The target was dTDP-4-dehydrorhamnose 3,5-epimerase from the Terrabacteria group, an enzyme of rhamnose biosynthesis. Its binding site comprised exposed β-strands and the loops beside them. Every structure and binding effect described here was computed, and none was measured.

Target sequence: MLIVNFSLGCALLSTRRLGDNRGWFQINFSVRELQEAGLSFDHVEQLNHSYTEHAGVVRGLNYQADPYAQAKVVSCIAGAVYSVGVDITPSSETFGQWCGFQLTPENHQCMYVPRGYAHGFVTLSEKTELQYLTDNVYSHDHAKSIRYDDPNLAIDWTMGGVVRLRPDILSEKNRQAPLLRDAL

Starting minibinder, 67 residues: MFVELLEEYTTEQGDKTVTLERYRQENGSYVFRIIIRDNRTGKEQRMFLNSRLRDAEFERVKEFVNQ

Backbone model:
């Protein structure tokens, strides 16, 4: 059974792990349950998987421009991440505001990120694996980024000093990303 | 870092406590966090945000922990 806790247009999705003496079973994703909870995600187009060697590494903030905008369901399947969504919908009352959740395999939680949001995460562990579903295909020409350390967003990637960042480990695309005010 | 407790709510069953806190970053901006503590296990969920809608989000989390 899916339990949904909204923050901005994002949501923390909690599932149950059903266990016995053989191990456990968990439903990680259900289109029907998301739709019944009022979340826009009508099909799975891609299941993507990333591996990050070191803790303190930021990936993002990433989005795709229309008509390739994506909603995402983000899971941490090994290690731990701090996953952040930023409202980049120009007409939104919460434009430029952000929320973040800690995701681990052990907390049985995923993050829903709607279309119109940029997404990023910071690794909280070594050898971290993130898996995410999208409702639209990857398009290189529409894949865009926003500066993770934009001073007007003021995202606290350290979770109040819990994690030490590795800004030396950052993709060129994310390093060269524009500030939000220059991106859209 | 100065962390300030703004609100606290414990469920009627006593099994969960929700707090709303804020802290100030070096650049002067505030970050808000909502922490759900499972009082039986000590495990916590943490949400971080800078939304002006934080009070409404805190009320929503209070409803969430009662289900």
């Amino acid at each position: 059974m899916l339990i949904v806790n909204f923050s901005l247009g994002c949501a923390l999705l909690s599932t149950r792990r059903l266990g016995d003496n053989r191990g456990w079973f968990q439903i990680n994703f259900s289109v029907r349950e998301l739709q019944e909870a009022g979340l826009s995600f009508d099909h799975v187009e891609q299941l993507n998987h990333s591996y990050t060697e070191h803790a303190g590494v930021v990936r993002g903030l990433n989005y795709q421009a229309d008509p390739y905008a994506q909603a995402k369901v983000v899971s941490c399947i090994a290690g731990a991440v701090y996953s952040v969504g930023v409202d980049i919908t120009p007409s939104s009352e919460t434009f430029g505001q952000w929320c973040g959740f800690q995701l681990t395999p052990e907390n049985h939680q995923c993050m829903y990120v709607p279309r119109g949001y940029a997404h990023g995460f910071v690794t909280l562990s070594e050898k971290t694996e993130l898996q995410y579903l999208t409702d639209n295909v990857y398009s290189h020409d529409h894949a865009k980024s926003i500066r993770y350390d934009d001073p007007n967003l003021a995202i606290d990637w350290t979770m109040g000093g819990v994690v030490r960042l590795r800004p030396d480990i950052l993709s060129e695309k994310n390093r060269q990303a524009p500030l939000l005010r220059d991106a859209l | 870092m100065f962390v300030e407790l703004l609100e606290e709510y414990t469920t009627e069953q006593g099994d969960k406590t929700v707090t709303l806190e804020r802290y100030r970053q070096e650049n002067g901006s505030y970050v808000f966090r909502i922490i759900i503590r499972d009082n039986r296990t000590g495990k916590e969920q943490r949400m971080f945000l800078n939304s002006r809608l934080r009070d409404a989000e805190f009320e929503r989390v209070k409803e969430f922990v009662n289900q």

The binder's fourth strand paired with the target backbone at Trp98 and Gly100. On one flank, its second strand reached the target loop around Asp156; on the other, its helix lay along target residues Ile3 to Leu8. Each mutant was made from, and compared with, the best design so far, termed the incumbent.

Q25Y/R52Y was predicted to weaken binding to the target greatly. Binder Gln25 had hydrogen-bonded to the backbone of target Ala154, and binder Arg52 to that of target Glu93. With both tyrosines present, no reliable complex emerged. The rigid rings may have been unable to replace these flexible donors, although neither mutation was tested alone.

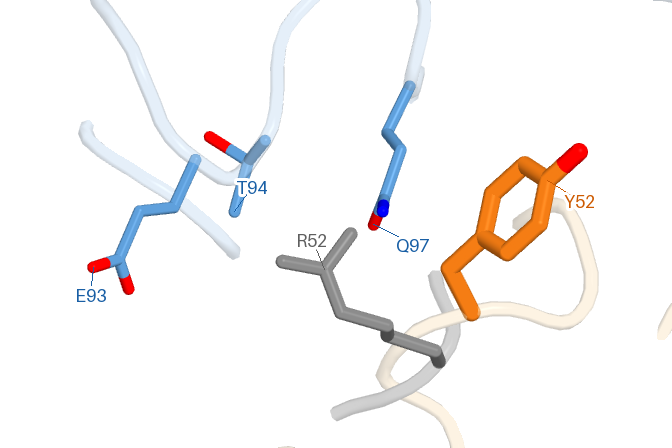
R52Y beside target Glu93, Thr94 and Gln97, with the old side chain gray, the new one orange and target residues blue. Here and below, any dashes link polar atoms that lie close in one sampled model; the description keeps to bonds found in a majority of the models.

L49V appeared to impair modelled binding severely. Binder Leu49, in the pairing strand, had rested against target Cys99, whereas the mutant could not be placed with confidence. Valine generally suits strands, so the difficulty may have been the local fit of its branch close to the backbone.

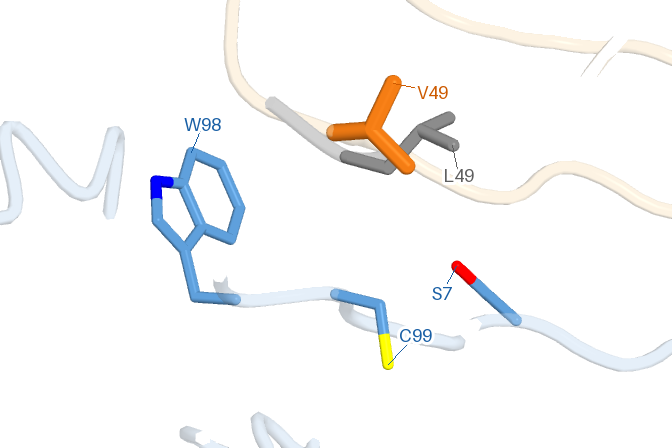
L49V with target Ser7, Trp98 and Cys99.

Relative to the incumbent, L49A/F64I did essentially nothing to predicted binding and was not retained. Binder Ala49 lost the contact with target Cys99 and only grazed Trp98. Binder Ile64 touched target Val4 alone, where phenylalanine had spanned Ile3 to Asn5. That alanine was tolerated here argued against lost bulk as the explanation for valine's effect.

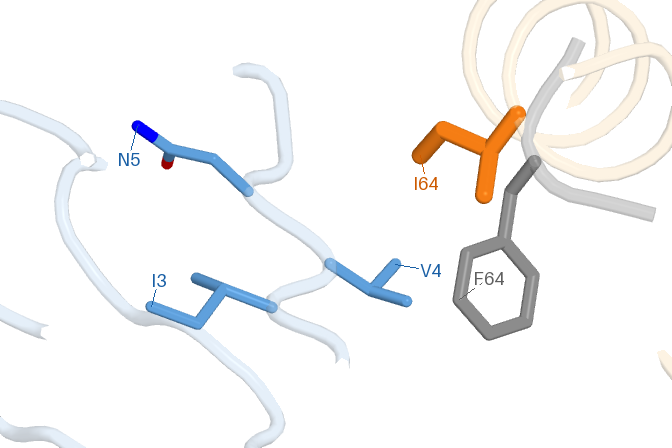
F64I with target Ile3, Val4 and Asn5.

With M47I/F64Y, the complex was expected to form about as readily as before. Binder Ile47 lay against target Phe101 as methionine had, and binder Tyr64 kept the ring's contacts with target Ile3, Val4 and Asn5. These conservative exchanges apparently preserved the packing, and the starting design remained the incumbent.

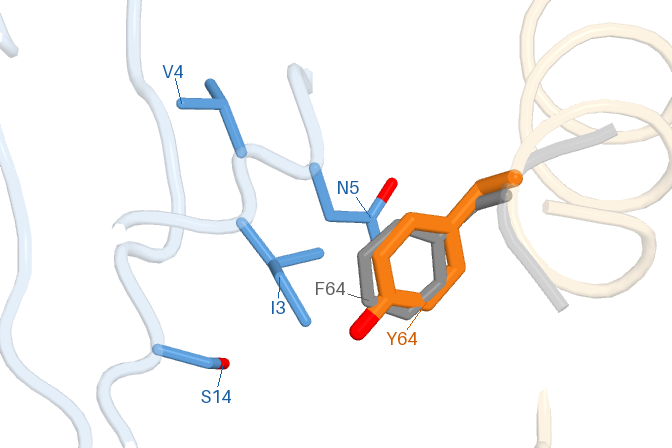
F64Y with target Ile3, Val4, Asn5 and Ser14.

For the V31I mutant, the interface was computed to bind far worse. Binder Val31, on the third strand, had sat against target Trp98, and the mutant had no dependable placement. Isoleucine is only one carbon larger, which suggested little spare room beside the indole ring.

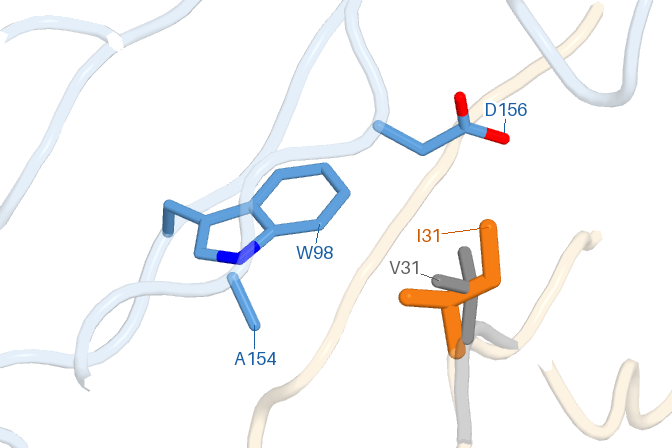
V31I overlaid on the earlier design's pose, with target Trp98, Ala154 and Asp156.

R60H/F64Y strengthened predicted binding and became the incumbent. In the binder helix, Arg60 had packed against target Phe6 and hydrogen-bonded to its backbone; histidine merely brushed target Asn5 to Ser7. Binder Tyr64 touched target Ile3 and Asn5, while binder Glu57 lost its hydrogen bond to the side chain of target Ser7. These sparser contacts did not explain the gain, and neither mutation could be credited alone.

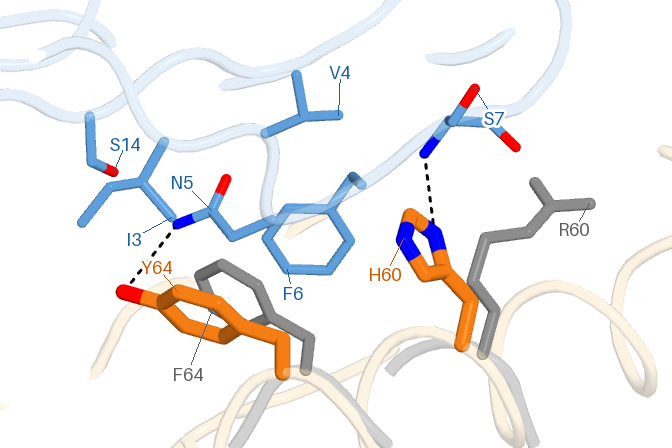
R60H/F64Y with target Ile3 to Ser7 and Ser14.

E57M/H60L appeared, in the prediction, to impair binding greatly. Binder Glu57 had hydrogen-bonded to the backbone of target Ser7, with binder His60 lightly touching the same segment. No trustworthy arrangement was found for the mutant. Its nonpolar side chains may have left polar groups on this part of the target without partners.

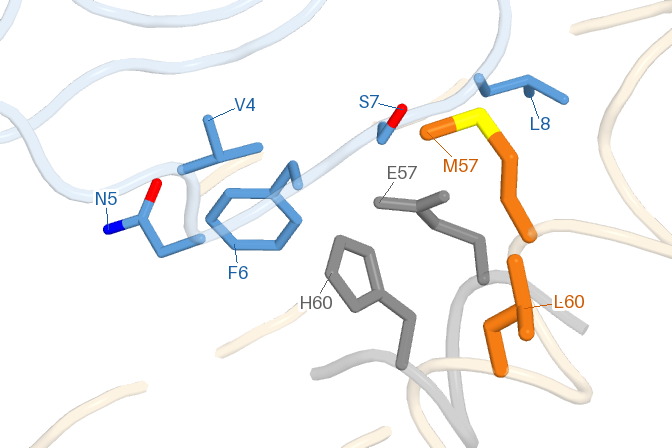
E57M/H60L overlaid on the earlier design's pose, with target Val4 to Leu8.

The computed effect of Q45D was to improve binding greatly, and it was carried forward. Binder Asp45, on the fourth strand, kept the hydrogen bond that glutamine had made to target Gln109. The neighbouring binder Arg46 gained backbone and side-chain hydrogen bonds with target Gln102, and binder Tyr64 now bonded to target Ser14. The shorter side chain may have let the strands settle together and extend their pairing.

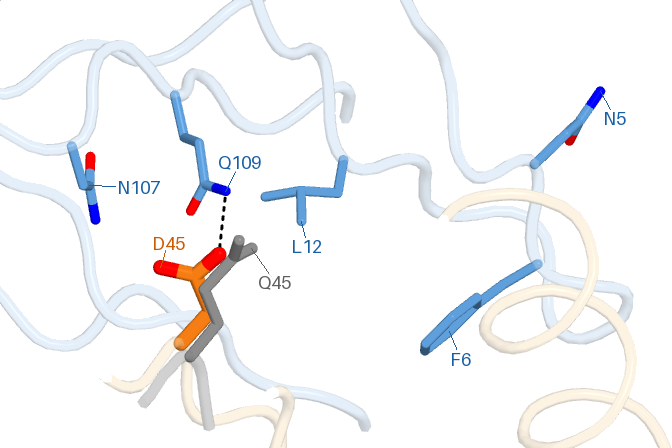
Q45D with target Asn5, Phe6, Leu12, Asn107 and Gln109.

After E57S, the complex was expected to form less readily. Binder Glu57 had hydrogen-bonded to the backbone of target Ser7 and Leu8, whereas serine only packed against target Phe6. The bonds from binder Arg46 to target Gln102 also disappeared, as did a bond from binder Asn50 to target Trp98. Serine was probably too short to replace a carboxylate, which is well suited to accepting bonds from backbone amides.

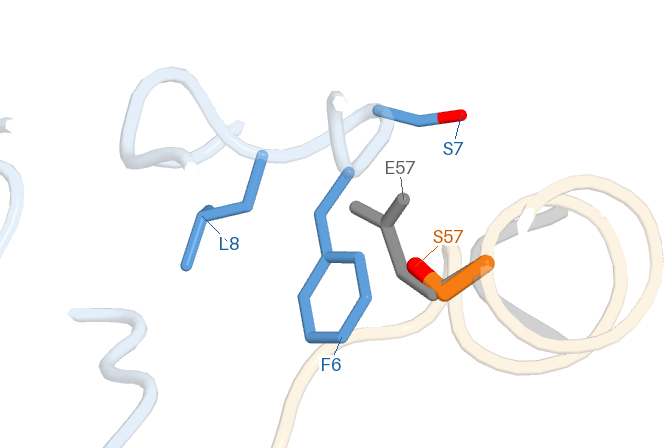
E57S with target Phe6, Ser7 and Leu8.

For the E57W mutant, the modelled interface bound far worse. The tryptophan lay against target Val4, Phe6 and Phe101, and the adjoining binder loop gained packing with target Gln97 and Leu8. However, glutamate's bonds to the target backbone were gone, as were those from binder Arg46 to target Gln102. Added nonpolar contact seemed a poor substitute for these polar interactions.

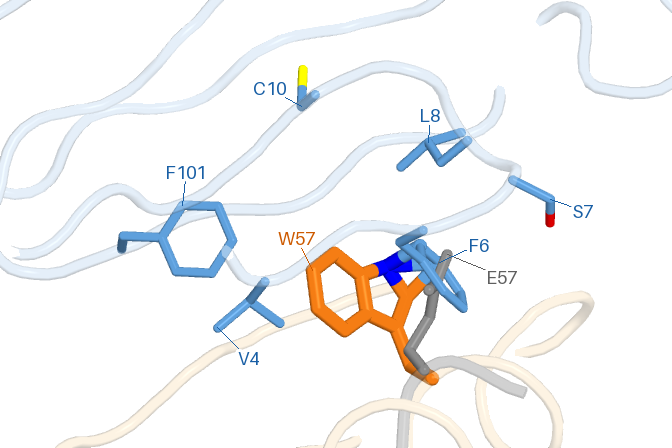
E57W with target Val4, Phe6, Ser7, Leu8 and Phe101.

M1V/Y23N was predicted to weaken binding sharply. Binder Met1 had touched target Gly160, while binder Tyr23 had packed against and hydrogen-bonded to both target Asp156 and the Gly160 backbone. Neither shorter replacement kept a persistent contact, and binder Arg46 lost its backbone pairing with target Gln102. Holding this flank probably required the reach of the original side chains.

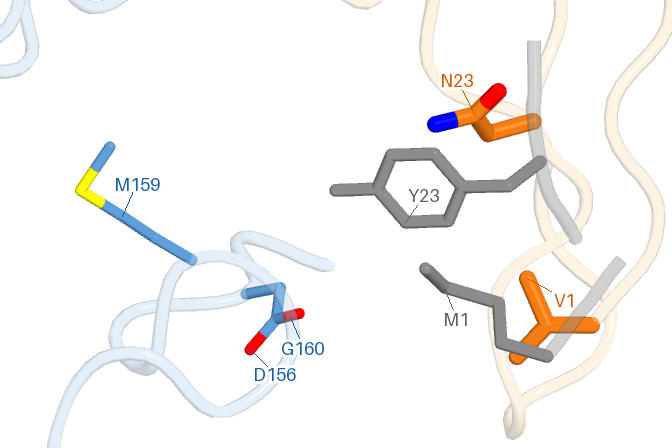
M1V/Y23N with target Asp156, Met159 and Gly160.

L49M/E57S appeared to impair computed binding. Binder Met49 still met target Cys99, but binder Ser57 only skimmed target Phe6 and Ser7, without glutamate's hydrogen bonds. Binder Arg46 again lost its bonds to target Gln102. The outcome resembled that of E57S alone, so serine could have accounted for it.

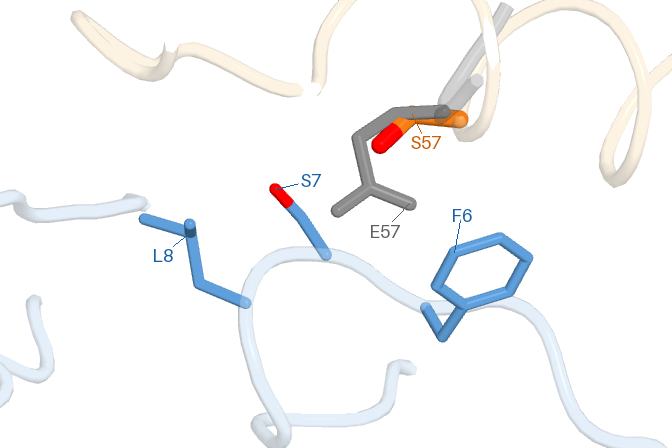
E57S with target Phe6, Ser7 and Leu8.

What N50W did to predicted binding was to reduce it drastically. Binder Asn50, just past the fourth strand, had paired with the backbone of target Trp98 and made further hydrogen bonds to that residue and the backbone of target Leu153. The mutant yielded no credible complex. A bulky indole presumably could neither fit there nor reproduce the small amide's bonding.

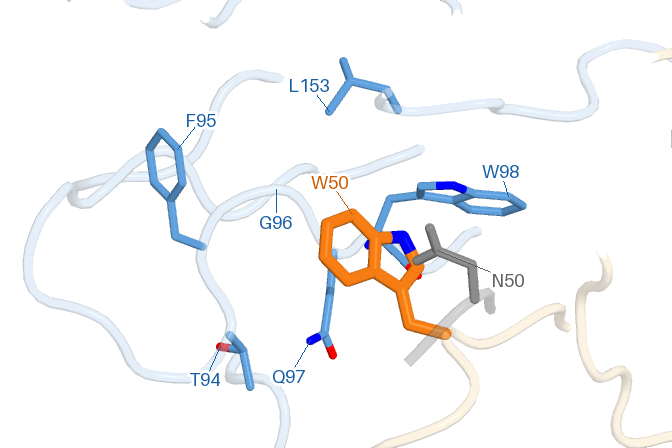
N50W overlaid on the earlier design's pose, with target Thr94 to Trp98 and Leu153.

With F48A, the complex was expected to form more readily, and this mutant became the incumbent. Binder Phe48 had contacted target Tyr82, Trp98 and Met159. Alanine kept the Trp98 contact and the backbone bond to target Gly100, which needs no particular side chain. Binder Arg46 now lay against target Met159, and binder Leu53 against target Leu8, although side-chain hydrogen bonds to target Gln102 and Trp98 were lost. Removing the ring may have relieved crowding and let its neighbours settle.

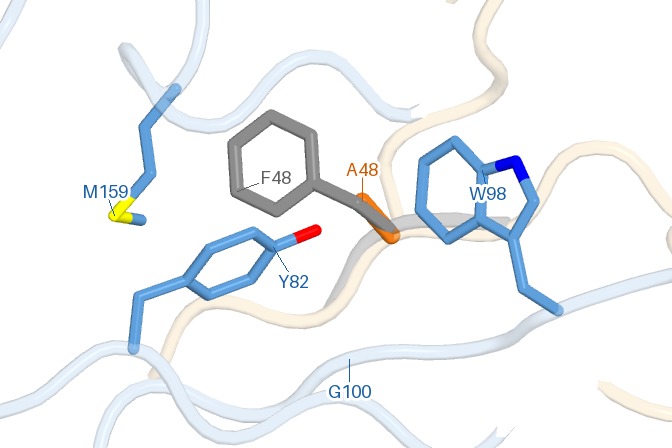
F48A with target Tyr82, Trp98, Gly100 and Met159.

For L49M/E57S on this new incumbent, the interface was predicted to bind worse. Methionine preserved the contact with target Cys99, but serine again gave up the bonds to the backbone of target Ser7 and Leu8, a likely cost. Binder Arg52 also lost its backbone bond to target Gln97, and binder His60 its packing against target Phe6.

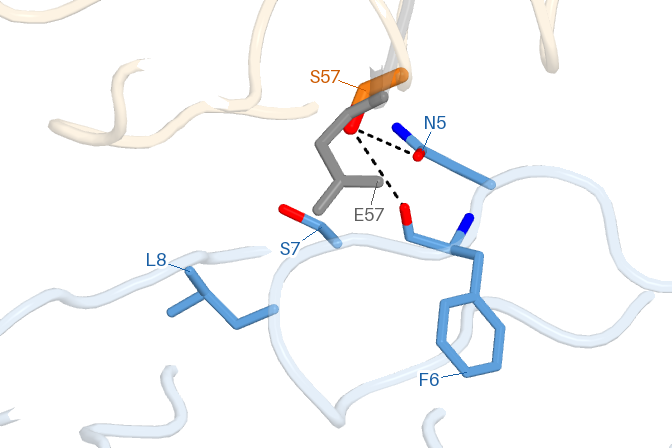
E57S with target Asn5 to Leu8.

L49M alone greatly weakened modelled binding. Although binder Met49 touched target Cys99 as leucine had, packing was lost between binder Ser51, Leu53 and His60 and target Gln97, Leu8 and Phe6, respectively. Leucine's shape may have helped to seat the adjoining loop and helix. The contacts did not explain why methionine cost more alone than alongside E57S.

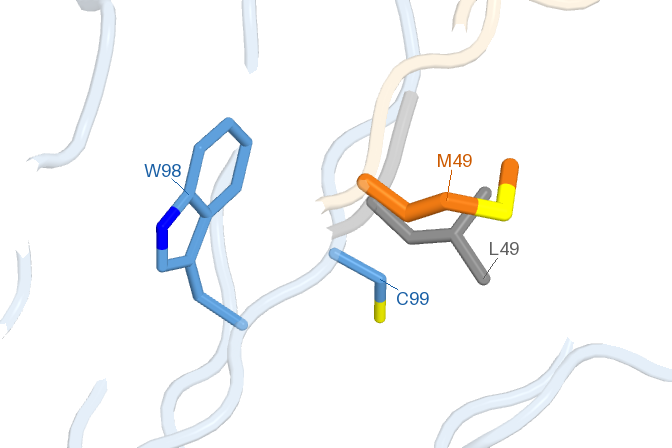
L49M with target Trp98 and Cys99.

The best design overall was Q45D/F48A/R60H/F64Y, which had a confidently modelled interface and was predicted to bind far better than the starting design.

Final sequence: MFVELLEEYTTEQGDKTVTLERYRQENGSYVFRIIIRDNRTGKEDRMALNSRLRDAEFEHVKEYVNQ

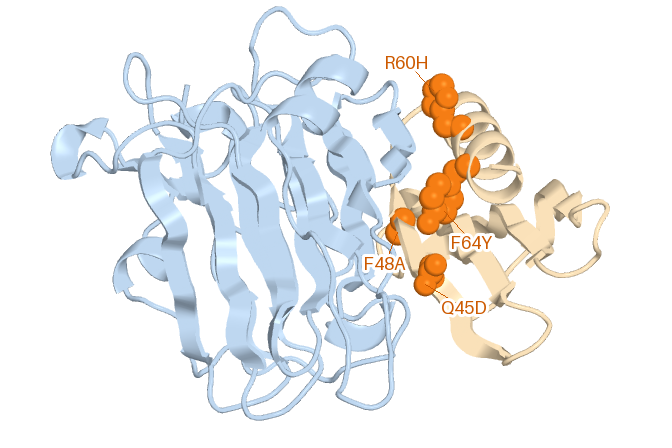
The final complex, with the target pale blue, the binder pale orange and the side chains of Q45D/F48A/R60H/F64Y as orange spheres.

Taken together, the predictions favored a binder whose fourth strand and following loop paired with the backbone of target Trp98, Gly100 and Gln102. Along that binder segment, they preferred aspartate at 45 facing target Gln109, a small alanine at 48 and the compact amide of Asn50. They also favored keeping binder Leu49 against target Cys99 and binder Val31 against target Trp98. Valine or methionine at binder position 49, isoleucine at 31 and tryptophan at 50 were the substitutions to avoid, whereas alanine at 49 and isoleucine at 47 were tolerated within double mutants.

On the flanks, the predictions favored side chains long enough to reach polar partners: binder Glu57 for the backbone of target Ser7 and Leu8, and binder Tyr23, together with Met1, for the target loop bearing Asp156 and Gly160. Binder His60 and Tyr64 were favored as a pair along the target's N-terminal segment. Serine or tryptophan at binder position 57 was disfavored, as were paired tyrosines at 25 and 52. At this site, close fit and satisfied backbone hydrogen bonds appeared to matter more to predicted binding than added hydrophobic bulk.